Fitting a nanobody to a bacterial DUF1214 domain-containing protein

A surface that mixes hydrophobic and polar groups poses a chemical problem: a binder gains by covering the first kind, but pays for stripping water from the second. The site on this bacterial DUF1214 domain-containing protein was such a surface, with aliphatic side chains, aromatic rings and an arginine on strands bordered by loops.

The target sequence was: MPSLFGTGVFPATTRDADGKFLDGAHTYKLNLPANVPAALFWSVTAYDNLTASGLDNGQPFPSLNQRDKPAQNSDGSTDLYFGPESPGTGKNWIRTVPGKGFLVIVRLYGPKQAFFDQRWKQRDLIRP

The starting nanobody was: QVQLQESGGGLVQAGGSLRLSCAASGSDFRILDMGWYRQAPGKQRELVAVITSSGTIYADSVKGRFTISRDNAKNTVYLQMDSLRPEDTAVYYCNALVFGRGLRHYWGQGTQVTVSS

Computed backbone of the complex, before any changes:
């Protein structure tokens, strides 16, 4: 089965579903629908929205990826939480920093045809 | 805007080494990822190596032989290619994922690597 080995990237997410800039003091949820079209793996990274440097959040990398075996919902989707406090044990979390705006980039390594055809779409970040 | 300039390509015998360099220039940008892709005649462009904020990614065909590195102060990425094989013959393209007015990929013009048996 032919696949294009490369990196697919969605536009940087700087605003929540209500159109407001992502604020490190608030909690947000990103749902990745089931069957993410990445032949290798996907990753999600938070960046400081002023410098575009990786968010200095006290973790080694402000990122989660499929190889970390993140928790999945029963429908095969994945919820990722962004916020200054943990959303609870067993939930996927990228810590954010109060006082810092951030942006989120979703990457697909080895993107499949559904990415190019836009049949799989990134959803908005919401305030749960 | 960002311009990428590759250098270091050329002709080398199998088993030899080459080091590719790619320097990014321009204004008002932040480079998030840099990497190398290659395209052999009659084939599609394929990922060789990418360096991101969270680590590096290599194609299986080059693991253990190629090493990507980056000098952030110079906005330059390097590809050290050791134990070269004839099947590594291709045009190698530098790529950068850049955050500026938006998120965009930029590509160099490519540099030819030819590995003779």
């Amino acid at each position: 089965m032919p696949s294009l080995f490369g990196t697919g990237v969605f536009p940087a997410t700087t605003r929540d579903a209500d159109g407001k800039f992502l604020d490190g003091a608030h909690t947000y949820k990103l749902n990745l629908p089931a069957n993410v079209p990445a032949a290798l793996f996907w990753s999600v990274t938070a960046y400081d929205n002023l410098t575009a440097s990786g968010l200095d959040n006290g973790q080694p990398f402000p990122s989660l990826n499929q190889r970390d075996k993140p928790a999945q919902n029963s429908d095969g989707s994945t919820d990722l939480y962004f916020g200054p406090e943990s959303p609870g044990t067993g939930k996927n979390w990228i810590r954010t920093v109060p006082g810092k705006g951030f942006l989120v980039i979703v990457r697909l390594y080895g993107p499949k045809q559904a990415f190019f055809d836009q049949r799989w779409k990134q959803r908005d970040l919401i305030r749960p | 805007q960002v311009q990428l300039q590759e250098s270091g390509g050329g002709l080398v015998q199998a088993g030899g080494s080459l080091r590719l360099s790619c320097a990014a220039s321009g204004s008002d940008f932040r480079i998030l990822d840099m990497g190398w892709y290659r395209q052999a005649p009659g084939k599609q462009r394929e990922l060789v190596a990418v360096i991101t904020s969270s680590g590096t990614i290599y194609a299986d065909s080059v693991k253990g032989r190629f090493t990507i590195s980056r000098d952030n102060a110079k906005n330059t990425v390097y590809l050290q290619m050791d134990s070269l094989r004839p099947e590594d013959t291709a045009v190698y393209y530098c790529n950068a994922l850049v955050f500026g007015r938006g998120l965009r990929h930029y590509w160099g013009q490519g540099t030819q690597v030819t590995v003779s048996s």

All structures and changes in binding described here were computed, and none was measured. Residues were numbered sequentially along each chain, without an antibody numbering scheme. Each design was made from the best binder so far, the incumbent, and compared with it. Substitutions were always in the binder.

The first design combined R30Q, S54G and L103M. In CDR1, R30 had rested on target A52; in CDR2, S54 had grazed target F61 and S63; and in CDR3, L103 had covered target V9, A12 and I105. In the prediction, the substitutions rendered the binder less sticky toward the target. No reliable bound structure emerged to explain the loss.

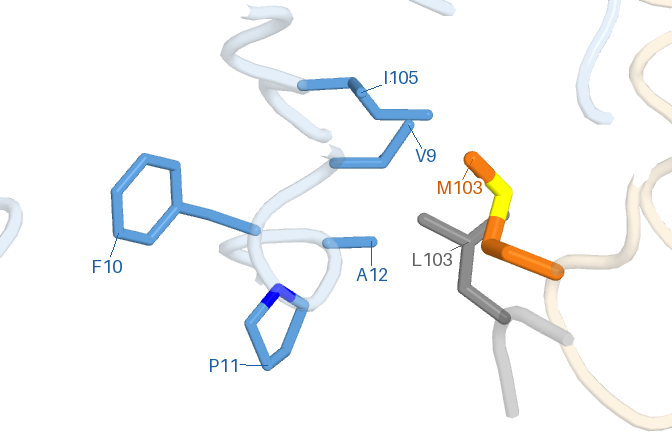
L103M beside target V9, A12 and I105, with the old side chain gray, the new one orange and target residues blue. In every panel, a dashed line is a polar contact in that particular model; the text goes by what most predictions agree on, which may be fewer bonds.

The next design joined S54G, at the lightly touching serine, to F99H and L103F. Binder F99 had lain against target A52 and the target's own L103, while binder L103 had occupied its aliphatic patch. The set left the nanobody a weaker predicted binder. Its placement was uncertain, but a polar histidine may have suited those nonpolar partners poorly.

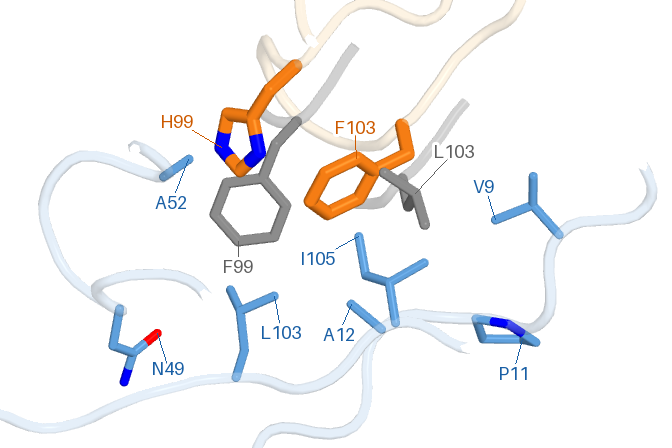
L103F and F99H near target V9, A12, A52, L103 and I105.

I57Y, L97R and L103I altered three aliphatic residues. I57 had met target F41 and Y109, and both leucines had touched target V9. With these swapped in, the nanobody ended up a weaker binder in the model. New contacts could not be assigned, though burying arginine's charge beside a valine was one plausible cost.

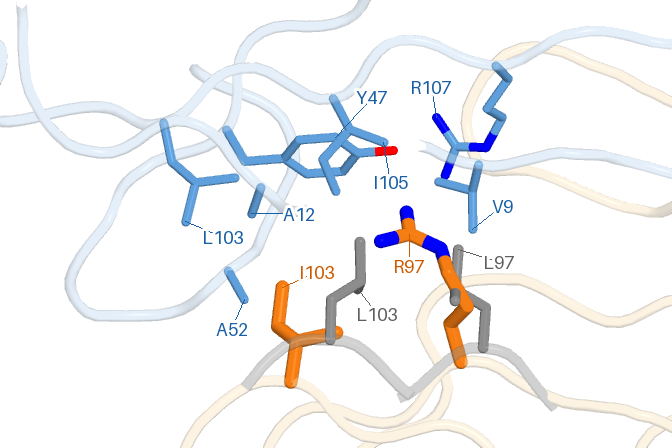
L97R and L103I laid onto the incumbent's pose, near target V9, A12, I105 and R107.

Another design carried L32T, D33T and L97I. L32 had leaned on target Y47, D33 had formed a salt bridge with target R107, and L97 had touched target V9. There was reason to expect much weaker binding. The complex could not be modelled with confidence, but threonine has no charge to offer arginine, so the missing salt bridge probably contributed.

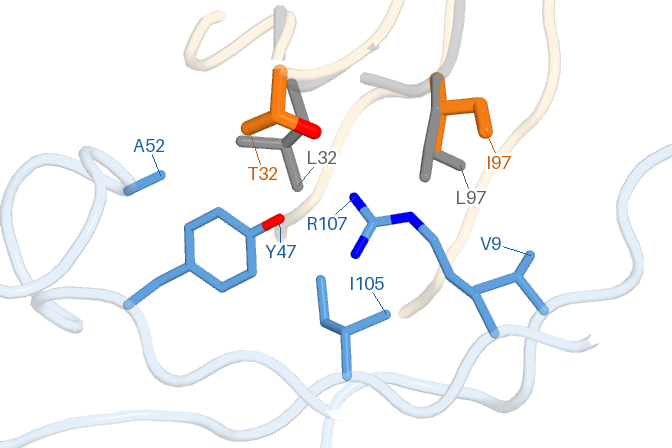
L32T and L97I laid onto the incumbent's pose, near target V9, Y47 and R107.

S54G was then combined with I57E and F99P. S54 had brushed target F61 and S63, I57 had met target F41 and Y109, and F99 had covered target A52 and L103. As a result of the substitutions, predicted affinity decreased, and the starting nanobody remained the incumbent. No dependable pose was found. Glutamate may have been costly to bury against aromatic rings, and proline may have distorted CDR3.

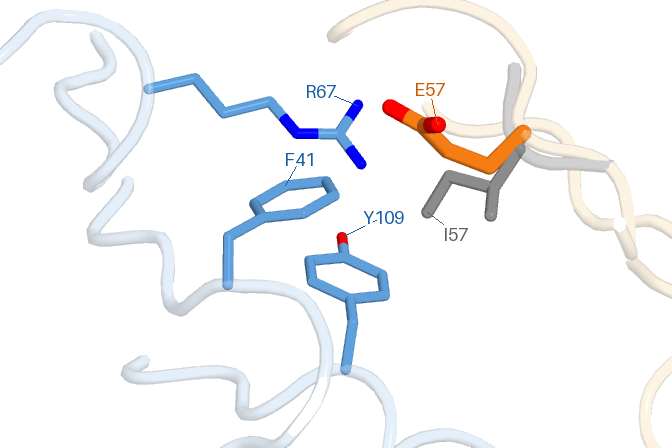
I57E laid onto the incumbent's pose, near target F41, R67 and Y109.

L32F, T52N and G55F came next. L32 had contacted target Y47, T52 had just reached target Y109, and G55 had lacked a steady partner. Benchmarked against the incumbent, this design ranked higher for predicted binding, and all three substitutions were carried forward.

F32 kept target Y47 and added A52 and I105, while F55 settled against target F41 and Y109. N52 only grazed target R107. Elsewhere, binder D33 gained a hydrogen bond to target Y109, and framework L47 lost its contact with target G6. The two new rings probably helped by covering more hydrophobic surface, although neither was tested alone.

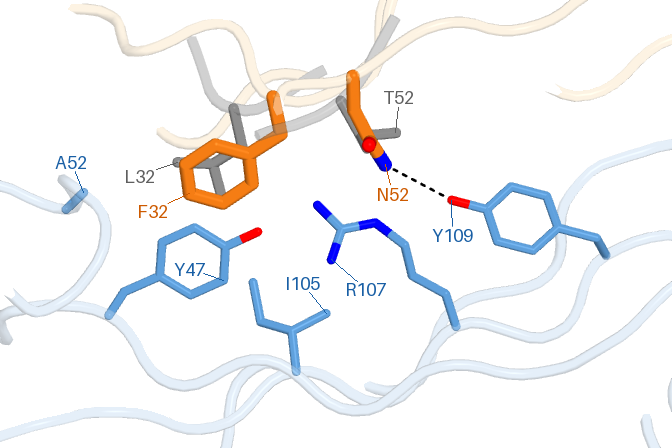
L32F and T52N among target Y47, A52, I105, R107 and Y109.

The new incumbent received F32G, L97F and L103F. F32 had spanned target Y47, A52 and I105, L97 had skimmed target R107, and binder L103 had touched target A12 and I105. The substitutions rendered the modelled binder far less sticky. No trustworthy structure resulted, but glycine presumably left a gap where the ring had been, and the larger CDR3 side chains may have fitted badly.

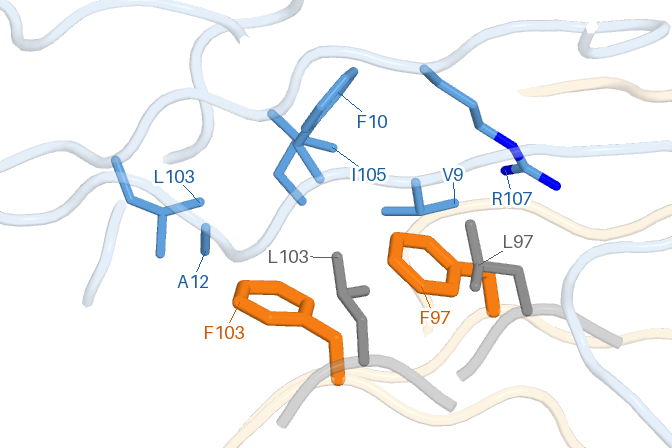
L103F and L97F near target V9, A12, I105 and R107.

S54T, T56N and L97Q changed residues that had made only glancing contact: S54 with target F61 and S63, T56 with target R67, and L97 with target R107. They left the nanobody a much weaker predicted binder, with no reliable placement. Such light contacts did not explain so large a loss.

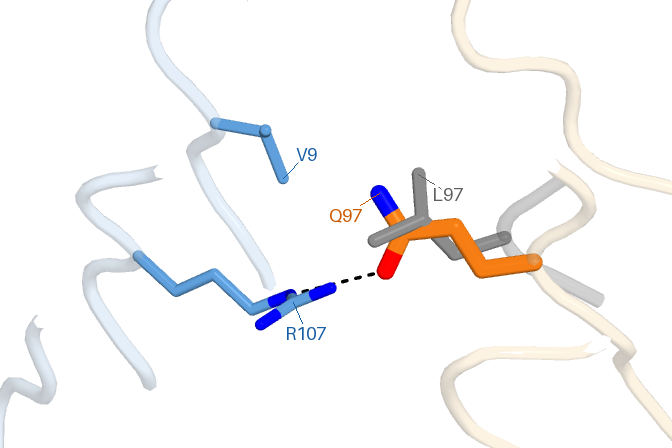
L97Q beside target V9 and R107.

The following design contained D33E, S53A and H105D. D33 had bonded to target R107 and Y109, binder S53 had made no lasting contact, and H105 had rested on target T7. With these swapped in, the nanobody ended up a stronger predicted binder and became the incumbent.

The binder shifted on the target. E33 retained the salt bridge and hydrogen bond and also lay against target Y109, D105 touched target L4, and A53 still had no partner. Binder L97 closed onto target R107, while framework Y37 left target G6. Glutamate's extra methylene may have added packing while preserving the charge, but the shift made credit hard to assign.

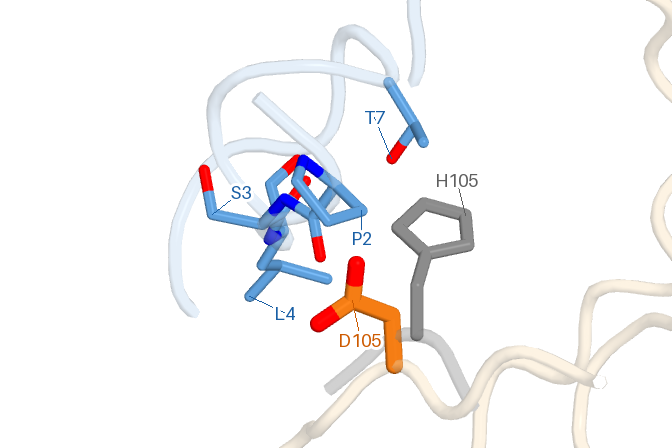
H105D near target P2, S3, L4 and T7.

F55K, N95T and D105T were then introduced. F55 had covered target F41, S43 and Y109, N95 had brushed target T7, and D105 had touched target L4. The calculation gave reason to expect far weaker binding. It offered no credible new contacts, but a flexible, charged lysine was probably a poor replacement for a ring lying against other rings.

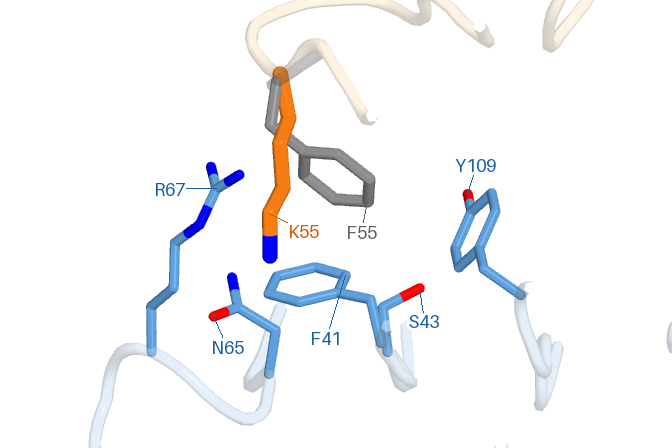
F55K laid onto the incumbent's pose, near target F41, S43 and Y109.

Next came S54A, F55Y and F99W. S54 had skimmed target F61 and S63, F55 had lain on target F41, S43 and Y109, and F99 had contacted target A52. As a result of these substitutions, computed affinity increased, and the design became the incumbent.

Y55 preserved the ring's contacts and added hydrogen bonds to target S43 and Y109. W99 lay against target A12, T14 and L103, and A54 met target P62. Binder R30 also gained a hydrogen bond to the backbone of target N49, and binder A53 reached target S53. Tyrosine plausibly suited a patch offering both rings and hydroxyls, while tryptophan supplied a broader surface, though their contributions were not separated.

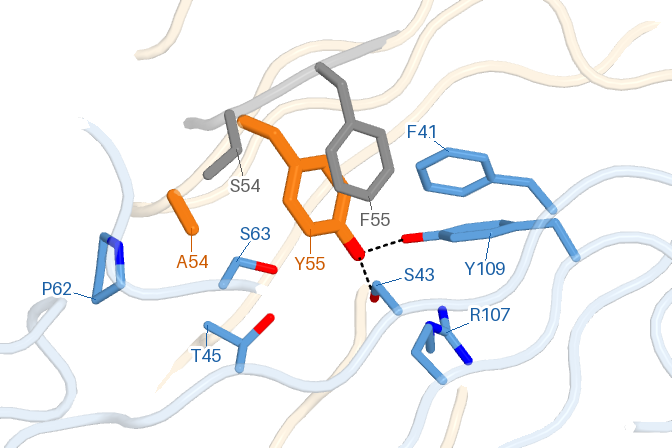
F55Y and S54A among target F41, S43, P62, S63 and Y109.

This incumbent was given R30S, L97F and L103S. R30 had bonded to the backbone of target N49 and L50 and rested on A52. L97 had contacted target V9 and R107, and binder L103 had covered target V9, A12 and I105. Benchmarked against the incumbent, the variant ranked far lower for predicted binding.

S30 scarcely reached target A52, and S103 only grazed target A12. Binder A53 and A54 lost their packing, and D105 lost a hydrogen bond it had acquired with target T7. F97 kept the leucine's partners and added target I105, but this apparently could not repay the shortening of two long side chains.

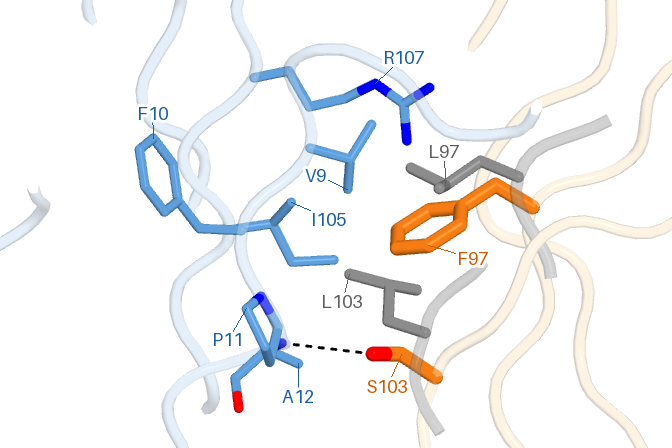
L97F and L103S near target V9, A12, I105 and R107.

N52Y, L97M and D105P followed. N52 had lightly touched target Y47 and Y109, L97 had lain on target V9 and R107, and D105 had made a hydrogen bond to target T7 and a salt bridge with R107. The substitutions were predicted to render the binder much less sticky. Its position was unresolved, but losing the carboxylate at 105 or crowding position 52 could have been responsible.

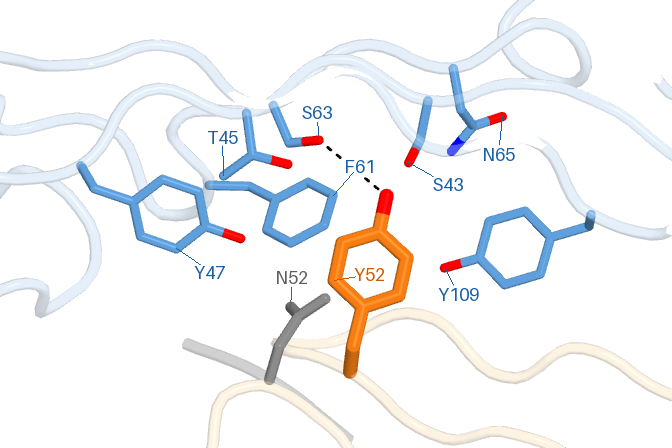
N52Y near target S43, Y47, F61 and Y109.

Another design combined R30L, E33R and Y55H. R30 had bonded to the target backbone at N49 and L50, E33 to target R107 and Y109, and Y55 to target S43 and Y109. The set left the nanobody a far weaker binder in the model, without a convincing pose. R33 probably repelled target R107, and leucine's side chain could not supply the hydrogen bonds of R30.

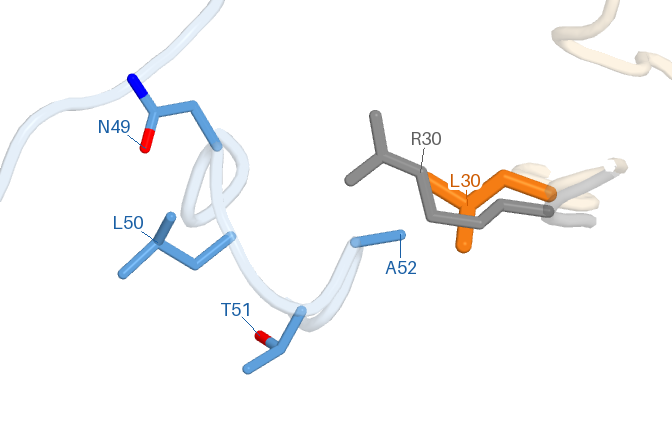
R30L laid onto the incumbent's pose, near target N49, L50, T51 and A52.

E33T, N95D and L103I were tried together. E33 and N95 had both engaged target R107, by a salt bridge and a hydrogen bond respectively, and binder L103 had covered target V9, A12 and I105. With these swapped in, the nanobody ended up a much weaker predicted binder.

The binder moved, and none of the new residues held a steady contact. Binder R30 lost its bond to target N49, A53 left target S53, and framework L47 came away from target Y109. Disturbing the partners of target R107 may have loosened the whole arrangement.

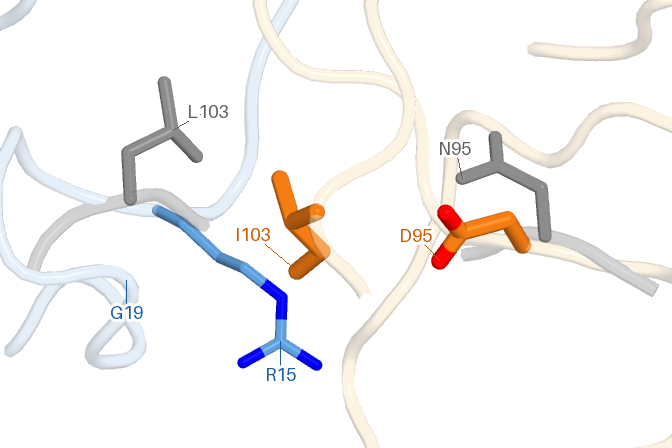
L103I and N95D, with the incumbent laid onto the new pose and target R15 and G19 drawn.

The next design carried N52G, L97H and L103Y. N52 had brushed target Y47 and Y109, L97 had rested on target V9 and R107, and binder L103 had lain against target V9, A12 and I105. There was reason to expect that these substitutions made binding far weaker. The variant could not be placed reliably, but rigid, more polar rings may have fitted the surface around target V9 less well than the two leucines.

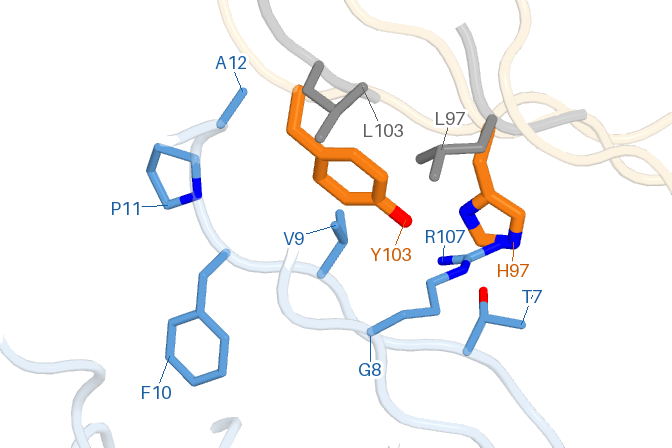
L103Y and L97H laid onto the incumbent's pose, near target T7, V9, A12 and R107.

R30N, F32M and E33T all fell in CDR1. R30 had held the target loop at N49, L50 and A52, F32 had spanned target Y47, A52, L103 and I105, and E33 had bonded to target R107 and Y109. As a result of the substitutions, predicted affinity decreased sharply. No reliable complex emerged. Every design lacking an acid at position 33 had fared far worse, which suggested that the salt bridge mattered, although other substitutions always accompanied its removal.

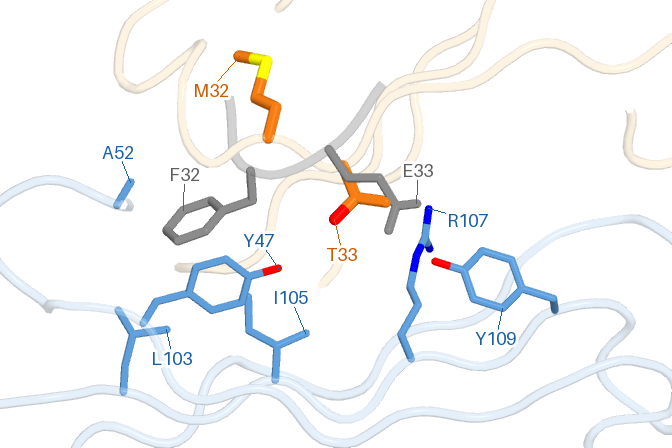
E33T and F32M laid onto the incumbent's pose, near target Y47, I105, R107 and Y109.

The best design overall was therefore the one that introduced S54A, F55Y and F99W. Relative to the start it carried L32F, D33E, T52N, S53A, S54A, G55Y, F99W and H105D. Its predicted binding was far better than that of the starting nanobody, and its interface was modelled with moderate confidence.

Its sequence was: QVQLQESGGGLVQAGGSLRLSCAASGSDFRIFEMGWYRQAPGKQRELVAVINAAYTIYADSVKGRFTISRDNAKNTVYLQMDSLRPEDTAVYYCNALVWGRGLRDYWGQGTQVTVSS

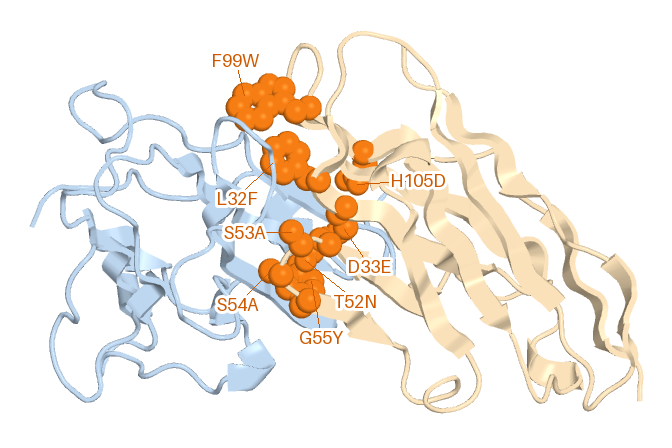
The whole final complex, with the target pale blue, the binder pale orange and side chains that differ from the start as orange spheres.

The predictions favored a binder that gave target R107 polar partners and covered the hydrophobic surface around it. Those partners were an acid at binder position 33, glutamate in the best design, supported by N95 and D105. Aromatic side chains were favored at three binder positions: phenylalanine at 32 against target Y47 and I105, tyrosine at 55 against target F41, S43 and Y109, and tryptophan at 99 against target A12, T14 and L103. Binder I57, L97 and L103 supplied aliphatic packing, alanines at 53 and 54 fitted against target loops, and R30 bonded to the target backbone.

The predictions disfavored designs that neutralized or reversed the charge at binder position 33, put a charge at 55 or 57, gave up the large hydrophobic side chain at 32 or 99, or replaced R30, L97 or L103, even with similar residues. Because substitutions were always made in groups, each of these preferences remained an inference from combinations.